The target is an Hpt domain-containing protein from Desulfovibrionaceae.

Target sequence: MKMDKIIEIIDGDLAPIIPRFMDNSKRELEAMLQALEAGEYETLSRLGHNTKGAGFGYGFMGMGEIGRTIEQSAKENDEQACRTAADELRHYLECVEVQYQK

Starting binder sequence: SSSIFRKVIEFLRENPDEDPDILEDVIEEYAKIFKLLAEEAREKKSKEESEEILKKAKRVFPKFLEDIEELKEELNQ

In silico complex, binder last:
Amino acid sequence: MKMDKIIEIIDGDLAPIIPRFMDNSKRELEAMLQALEAGEYETLSRLGHNTKGAGFGYGFMGMGEIGRTIEQSAKENDEQACRTAADELRHYLECVEVQYQK
Amino acid sequence: SSSIFRKVIEFLRENPDEDPDILEDVIEEYAKIFKLLAEEAREKKSKEESEEILKKAKRVFPKFLEDIEELKEELNQ
């Protein structure tokens, strides 16, 4: 089965920091998974908020939307919604392809 | 040329009931983006590479300011 591509068109002027941004995003996901296992929904909501802002700010619109879902679901203490959104973020980070625009 | 902030503006227009903090969050993130670009520039051994990164940083900020002004005008209608 062929996976759908996730393509983000990013400002080419950001290229020098995109590798670090991607590494940071992967670390944030791991922190989210730890918070979820610990039932620390305030921490999870804060991490979702950070991912929302970073995603939208860098132009990774899909990441921003997932971060918003994580933040909102964590505020509701909705474990299943949080797990679903975190899994979606993992898939996004594994599959996203960056194309630069200038 | 297109601006990365325009994507957020289009998102806000299409989702008017969504989180009102998104614009503030993006503004805060742009400050962090400048800081990271500066840090990346300092890590280069080549003066040419460092100067290129600094030029990119200066271009990103004006694009952001243009989109902010446009959104504010739309919100004042």
């Amino acid at each position: 089965m062929k996976m759908d591509k996730i393509i983000e068109i990013i400002d080419g002027d950001l290229a020098p920091i995109i590798p670090r941004f991607m590494d940071n995003s992967k670390r944030e996901l791991e922190a989210m998974l730890q918070a979820l296992e610990a039932g620390e929904y305030e921490t999870l909501s804060r991490l979702g908020h950070n991912t929302k802002g970073a995603g939208f700010g860098y132009g990774f619109m899909g990441m921003g939307e997932i971060g918003r879902t994580i933040e909102q679901s964590a505020k509701e203490n909705d474990e299943q919604a949080c797990r679903t959104a975190a899994d979606e973020l993992r898939h996004y980070l594994e599959c996203v392809e960056v194309q630069y625009q200038k | 040329s297109s601006s990365i902030f325009r994507k957020v503006i289009e998102f806000l227009r299409e989702n008017p009931d969504e989180d009102p903090d998104i614009l503030e969050d993006v503004i805060e993130e742009y400050a962090k983006i400048f800081k990271l670009l500066a840090e990346e520039a300092r890590e280069k051994k080549s003066k040419e590479e460092s100067e290129e990164i600094l030029k990119k940083a200066k271009r990103v900020f004006p694009k952001f300011l243009e989109d902010i002004e446009e959104l504010k005008e739309e919100l004042n209608q």

All structures and effects described here are computed predictions, assessed at the binding interface rather than measured.

## Step 1: I53S

Binder I53, in helix 3, packs against target P16. With serine there, the design ranks worse than the starting sequence, which remains the baseline (the best design so far). S53 makes no lasting contact, and binder L37 and K56 also leave the proline. A small polar side chain probably covers this nonpolar ring poorly.

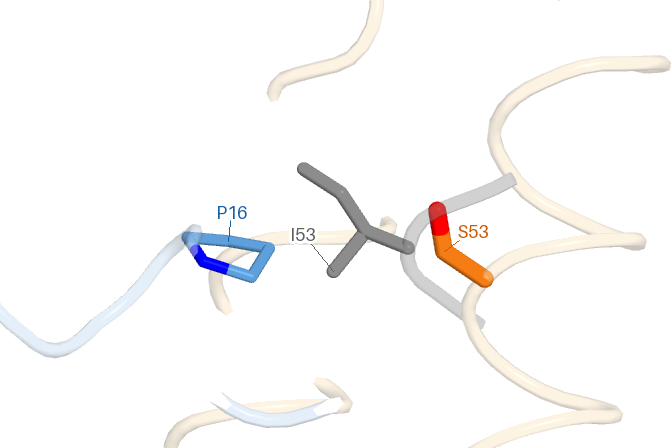
I53S beside target P16, with the old side chain in gray, the new one in orange and the target in blue. Each close-up shows one of several predicted models, with close polar atoms joined by dashes; a bond that most other predictions lack is treated as absent in the text.

## Step 2: F11W+Y30N+L37V

Binder F11 in helix 1 lies against target F56, E65 and R68. In helix 2, Y30 covers target G57, and L37 meets target P16 and I17. The calculation strongly disfavors the combination, and it is dropped. No reliable complex emerges, so the loss cannot be traced to any one mutation.

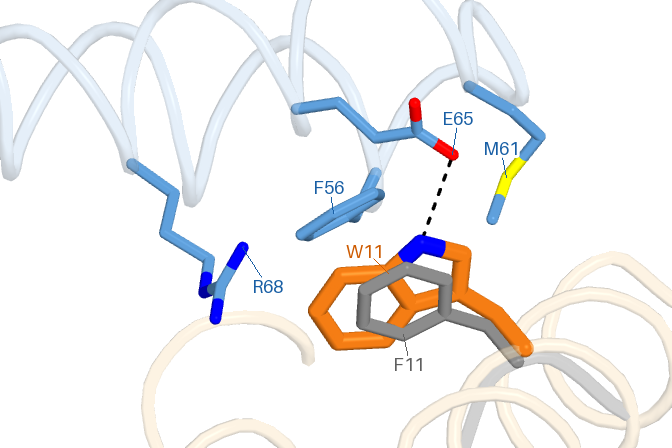
F11W with target F56, M61, E65 and R68.

## Step 3: S2R+E18R+L37V

Two binder loop residues change along with L37: S2 hydrogen-bonds to target Q101, and E18 forms a salt bridge with target R68. The variant ranks far worse and has no dependable binding mode. R18 could repel the target arginine, but L37V, shared with step 2, is also a suspect.

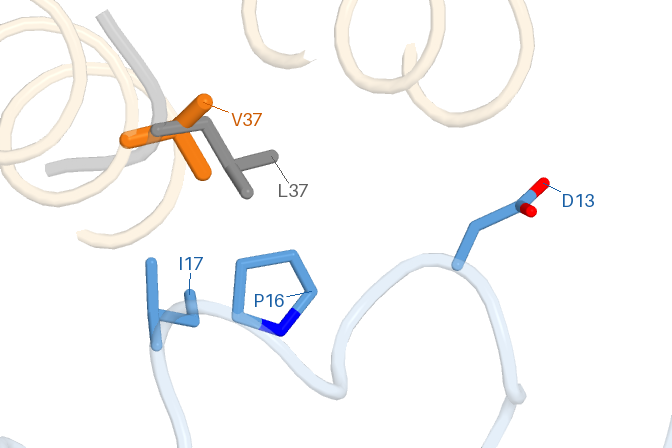
L37V with target D13, P16 and I17.

## Step 4: K44S

Binder K44 sits in the loop after helix 2, with no consistent target contact. Serine is predicted to boost binding greatly, and K44S becomes the baseline. S44 stays off the target too, while binder V60 now packs against target D13. The contacts hardly explain so large a gain, which may come indirectly from how the loop positions the helices.

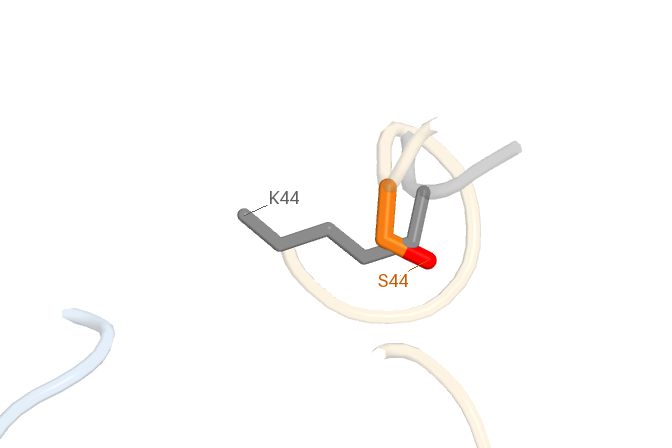
K44S, with no target residue near enough to draw.

## Step 5: I4V+F5H+E29D

Near the binder's N-terminus, I4 rests on target D11 and F5 grazes target F56 and G57. E29 in helix 2 lies across target G53, A54, G57 and Y58. The ranking is essentially unchanged, and the baseline stays. V4 moves to target G59, H5 only brushes G57, and the shorter D29 reaches just G53. Some of the packing here appears dispensable.

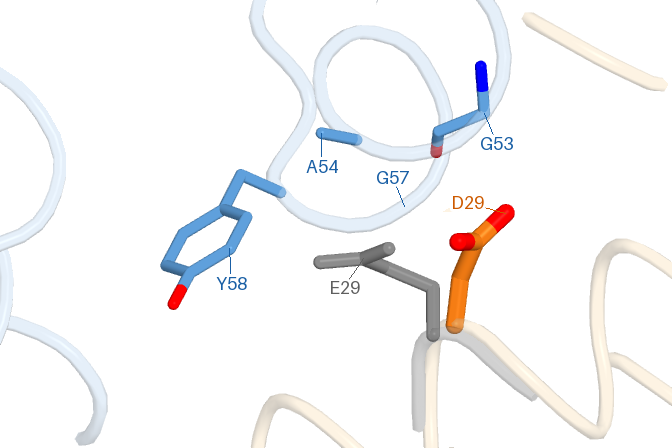
E29D with target G53, A54, G57 and Y58.

## Step 6: E18I+I33F+R59K

In this baseline, binder E18 has no stable partner. I33 in helix 2 packs against target I17 and Y58, and R59 in helix 3 pairs with target D13. The modelled interaction gets much weaker, with no trustworthy placement of the binder. Phenylalanine may crowd the site, or lysine may hold the aspartate less well than arginine, but neither is tested alone.

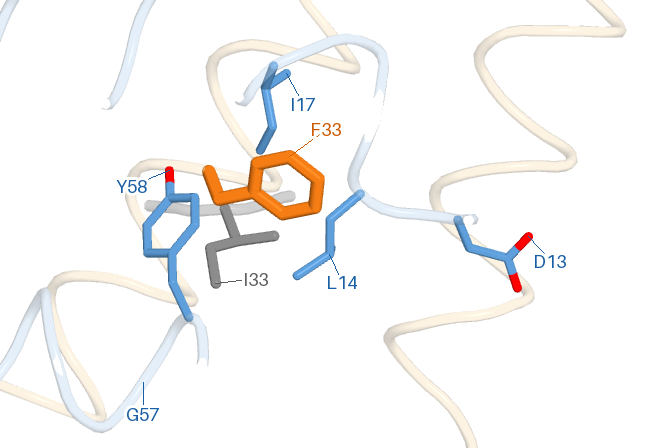
I33F overlaid on the baseline pose, with target D13, L14, I17, G57 and Y58.

## Step 7: E18Y+I22M+I53V

Binder E18 is unpaired, I22 in helix 2 touches target F56, and I53 touches target P16. This set ranks far worse and is discarded. Y18 reaches target F56 and R68, and M22 and V53 keep the old partners, but binder L37 loses target P16 and V60 loses target L14. Looser packing around the proline may contribute, though the contacts do not account for the size of the drop.

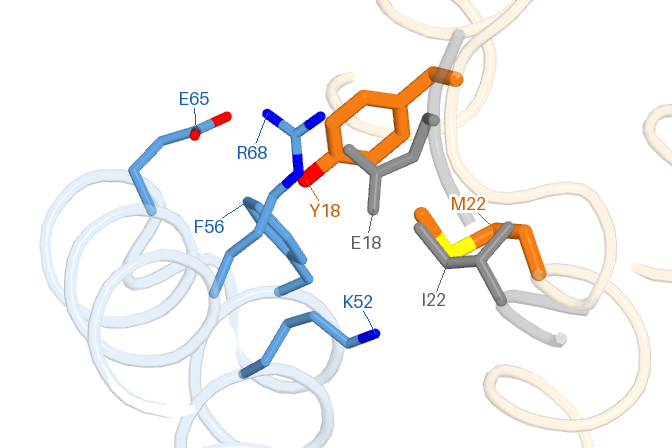
E18Y+I22M with target K52, F56, E65 and R68.

## Step 8: D19N+L37Q+E43Q

Binder D19, in a loop, and E43, in helix 2, form salt bridges with target K52 and R20 respectively, while L37 covers target P16 and I17. The three amides are predicted to diminish binding sharply, leaving the pose uncertain. Lost charge pairing and a polar group on a hydrophobic patch are both plausible causes.

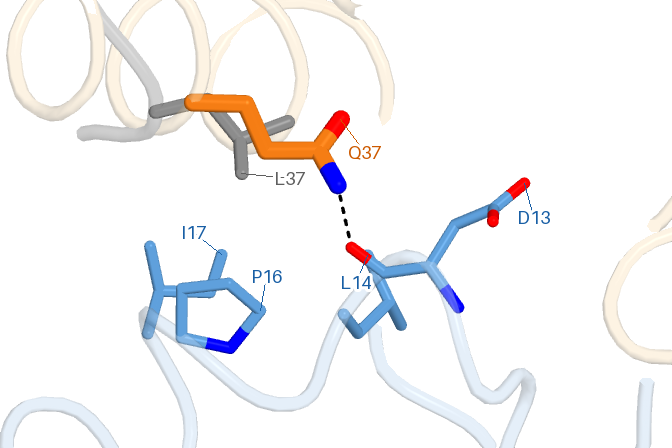
L37Q with target D13, L14, P16 and I17.

## Step 9: I4K+E29L+K63A

Binder I4 contacts target D11, E29 spans the target surface from G53 to Y58, and K63 in helix 3 bridges target D11 and D13. The variant is heavily disfavored by the calculation, which finds no convincing complex. Alanine cannot pair with the aspartates, although the other mutations may share the blame.

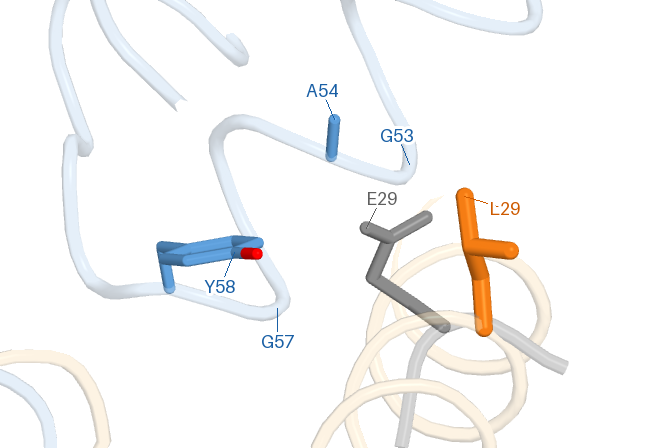
E29L overlaid on the baseline pose, with target G53, A54, G57 and Y58.

## Step 10: K7Y+E40M+I53F

Binder K7 in helix 1 hydrogen-bonds to the backbone of target I9 and leans on M61. Binder E40 in helix 2 pairs with target R20 and, like I53, touches target P16. The design ranks far below the baseline, and its placement is unresolved. Added bulk near the proline or loss of the lysine's hydrogen bond could be responsible.

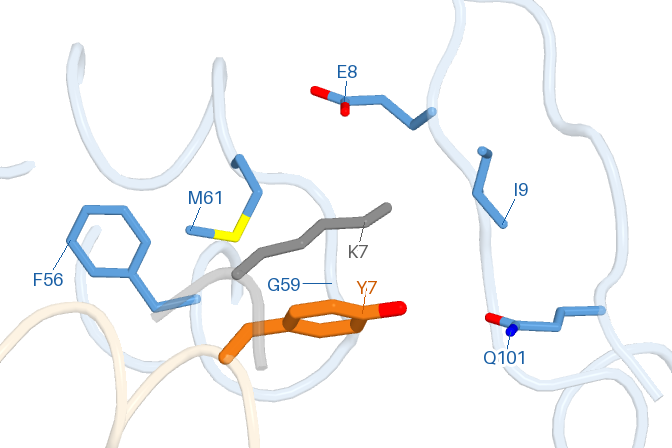
K7Y with target E8, I9, F56, G59, M61 and Q101.

## Step 11: L37V

Binder L37, against target P16 and I17, now changes alone. The modelled interaction becomes far weaker, with no reliable pose, so leucine stays. Valine is still hydrophobic, but it is shorter and less suited to a helix, suggesting that reach and shape matter here. This mutation could be enough to explain steps 2 and 3.

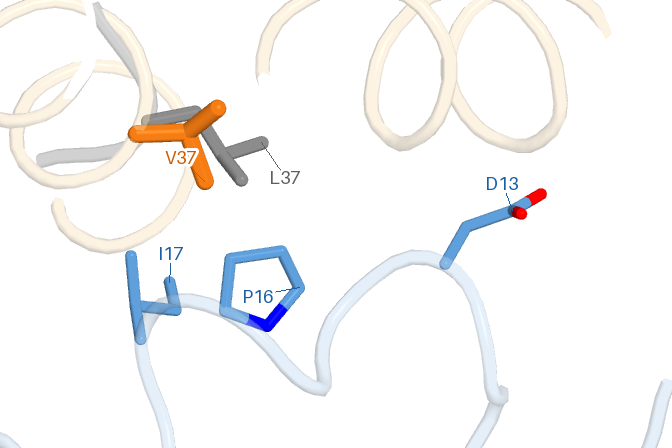
L37V overlaid on the baseline pose, with target D13, P16 and I17.

## Step 12: Y30E

Binder Y30 lies over target G57. Glutamate ranks worse and is not kept. E30 has no regular contact, and packing is also lost between binder V8, F11 and I33 and target M61, R68 and I17, respectively. Glycine leaves its backbone exposed, and a broad ring probably covers it better than a flexible acid.

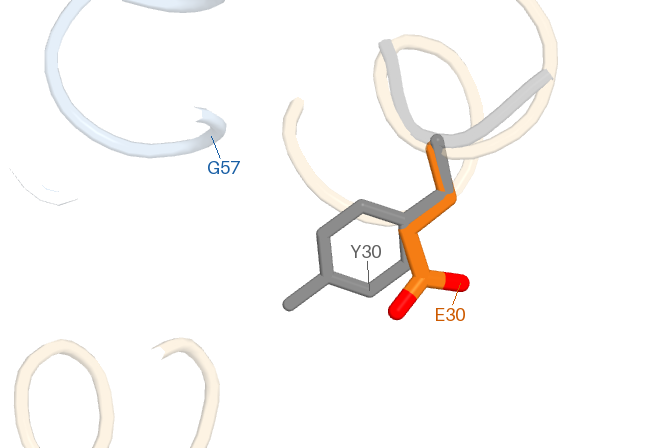
Y30E with target G57.

## Step 13: K56E

Binder K56 in helix 3 packs against target D13 and P16. Reversing its charge is predicted to diminish binding severely, and no credible complex remains. The likely reason is repulsion from target D13 and nearby D11.

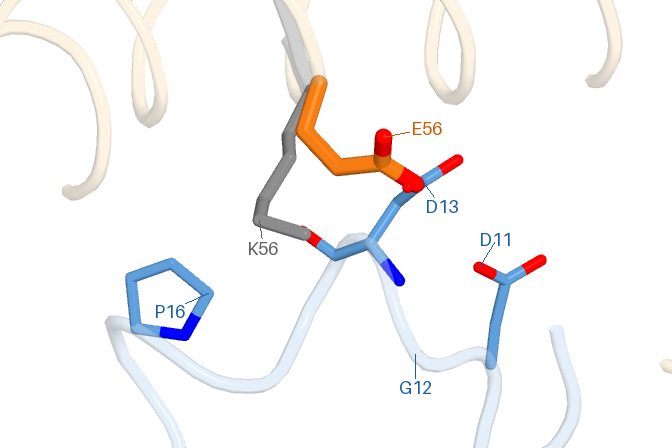
K56E overlaid on the baseline pose, with target D11, G12, D13 and P16.

## Step 14: I4H+F11N+K63N

Binder I4 touches target D11, F11 covers target F56, E65 and R68, and K63 pairs with target D11 and D13. The calculation disfavors this set, so the K44S baseline holds. H4 retains its contact, but N11 only skims target M61 and N63 has no steady partner. Binder K7 and V8 also slip off M61. Lost salt bridges and looser helix 1 packing may both contribute.

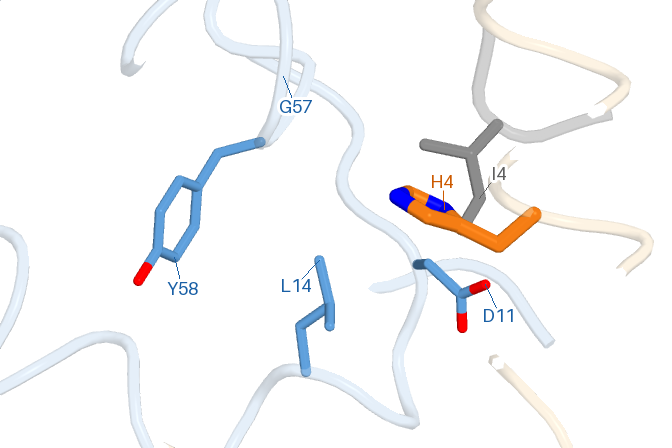
I4H with target D11, L14, G57 and Y58.

## Step 15: F5Y+F11Q+E40V

Binder F5 skims target F56 and G57, F11 lies on target F56, E65 and R68, and E40 contacts target P16 and R20. The variant ranks better, and all three mutations enter the baseline.

Y5 packs against target F56 and G57 and hydrogen-bonds to the G57 backbone. Q11 hydrogen-bonds to target E65, which the shorter asparagine in step 14 did not. V40 gives up the salt bridge but covers target P16 and I17. Together these gains seem to outweigh the lost contacts, including binder L37 with target P16 and V60 with target D13 and L14.

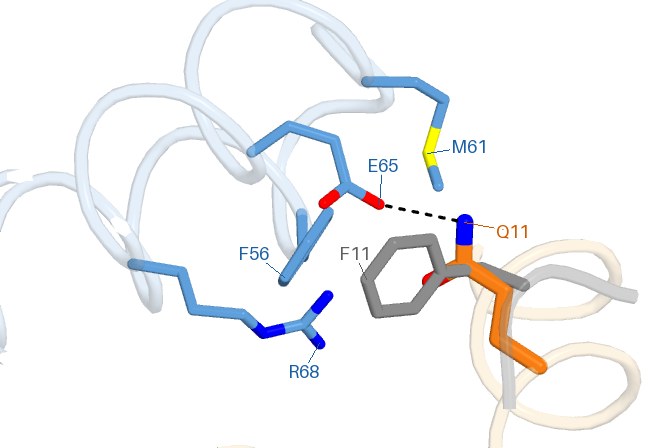
F11Q with target F56, M61, E65 and R68.

## Step 16: S2L+I4L+S50Y

Binder I4 rests on target D11, while S2 and helix 3 residue S50 have no persistent contacts in this baseline. The modelled interaction gets stronger, and the set is carried forward. L4 touches both target D11 and L14, L2 grazes target K102, and Y50 makes no steady contact. Binder K56 gains a hydrogen bond to the backbone of target G12. Leucine's extra hydrophobic contact at position 4 may help, but its effect is not isolated.

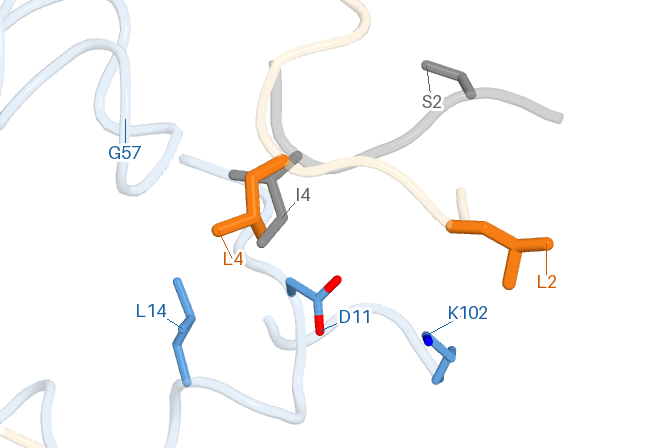
I4L+S2L with target D11, L14, G57 and K102.

## Step 17: L4Y+E29T+F61Y

Binder L4 packs against target D11 and L14, E29 now rests on target G53 and A54, and F61 in helix 3 has no stable target contact. The combination ranks worse and is set aside. Y4 hydrogen-bonds to the backbone of target D11 and reaches Y58 and G59, but leaves L14, which binder I33 picks up. T29 shifts to target G57 and Y58, and Y61 stays off the interface. The new contacts apparently fail to offset those lost, though the cause is unclear.

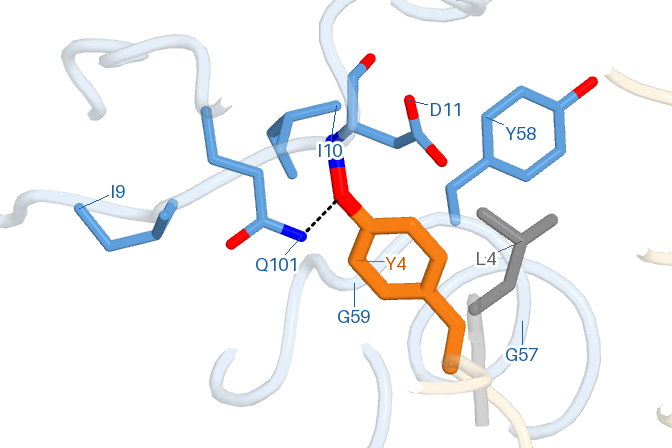
L4Y with target I9, I10, D11, G57, Y58, G59 and Q101.

## Best design

The step 16 design, S2L+I4L+F5Y+F11Q+E40V+K44S+S50Y, is the best overall. It ranks far better than the start, and its interface is predicted with confidence.

Final binder sequence: SLSLYRKVIEQLRENPDEDPDILEDVIEEYAKIFKLLAEVARESKSKEEYEEILKKAKRVFPKFLEDIEELKEELNQ

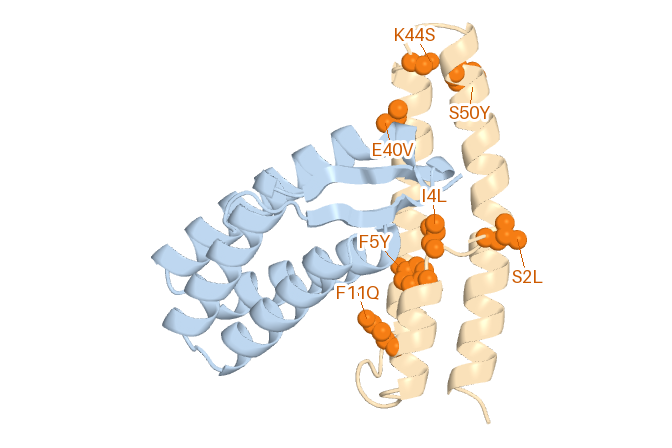
The final complex, with the target in pale blue, the binder in pale orange and side chains that differ from the start as orange spheres.

## What the target wants

The predictions favor hydrophobic cover over target P16 and I17, supplied by binder L36, L37, V40 and I53. Single mutations argue for keeping leucine at 37 and a nonpolar side chain at 53. Beside this patch, target D11 and D13 suit positive charge from binder K56, R59 and K63.

On target F56, G57 and Y58, the best model places binder V8, Y5 and I33, respectively. Binder Y30 is also favored over glutamate, although it is not a steady contact in the final model. Around the edges, binder acids E18, D19 and E43 pair with target R68, K52 and R20, and D25 hydrogen-bonds to target H49. Serine at binder 44 is strongly favored despite making no contact, whereas L4, Y5, Q11 and V40 are supported only in combination.

The calculations most clearly advise against valine at binder 37, serine at 53, and glutamate at 30 or 56. Added bulk at binder 33 and 53 and loss of the lysine at 63 also warrant caution, though those were only tried alongside other mutations.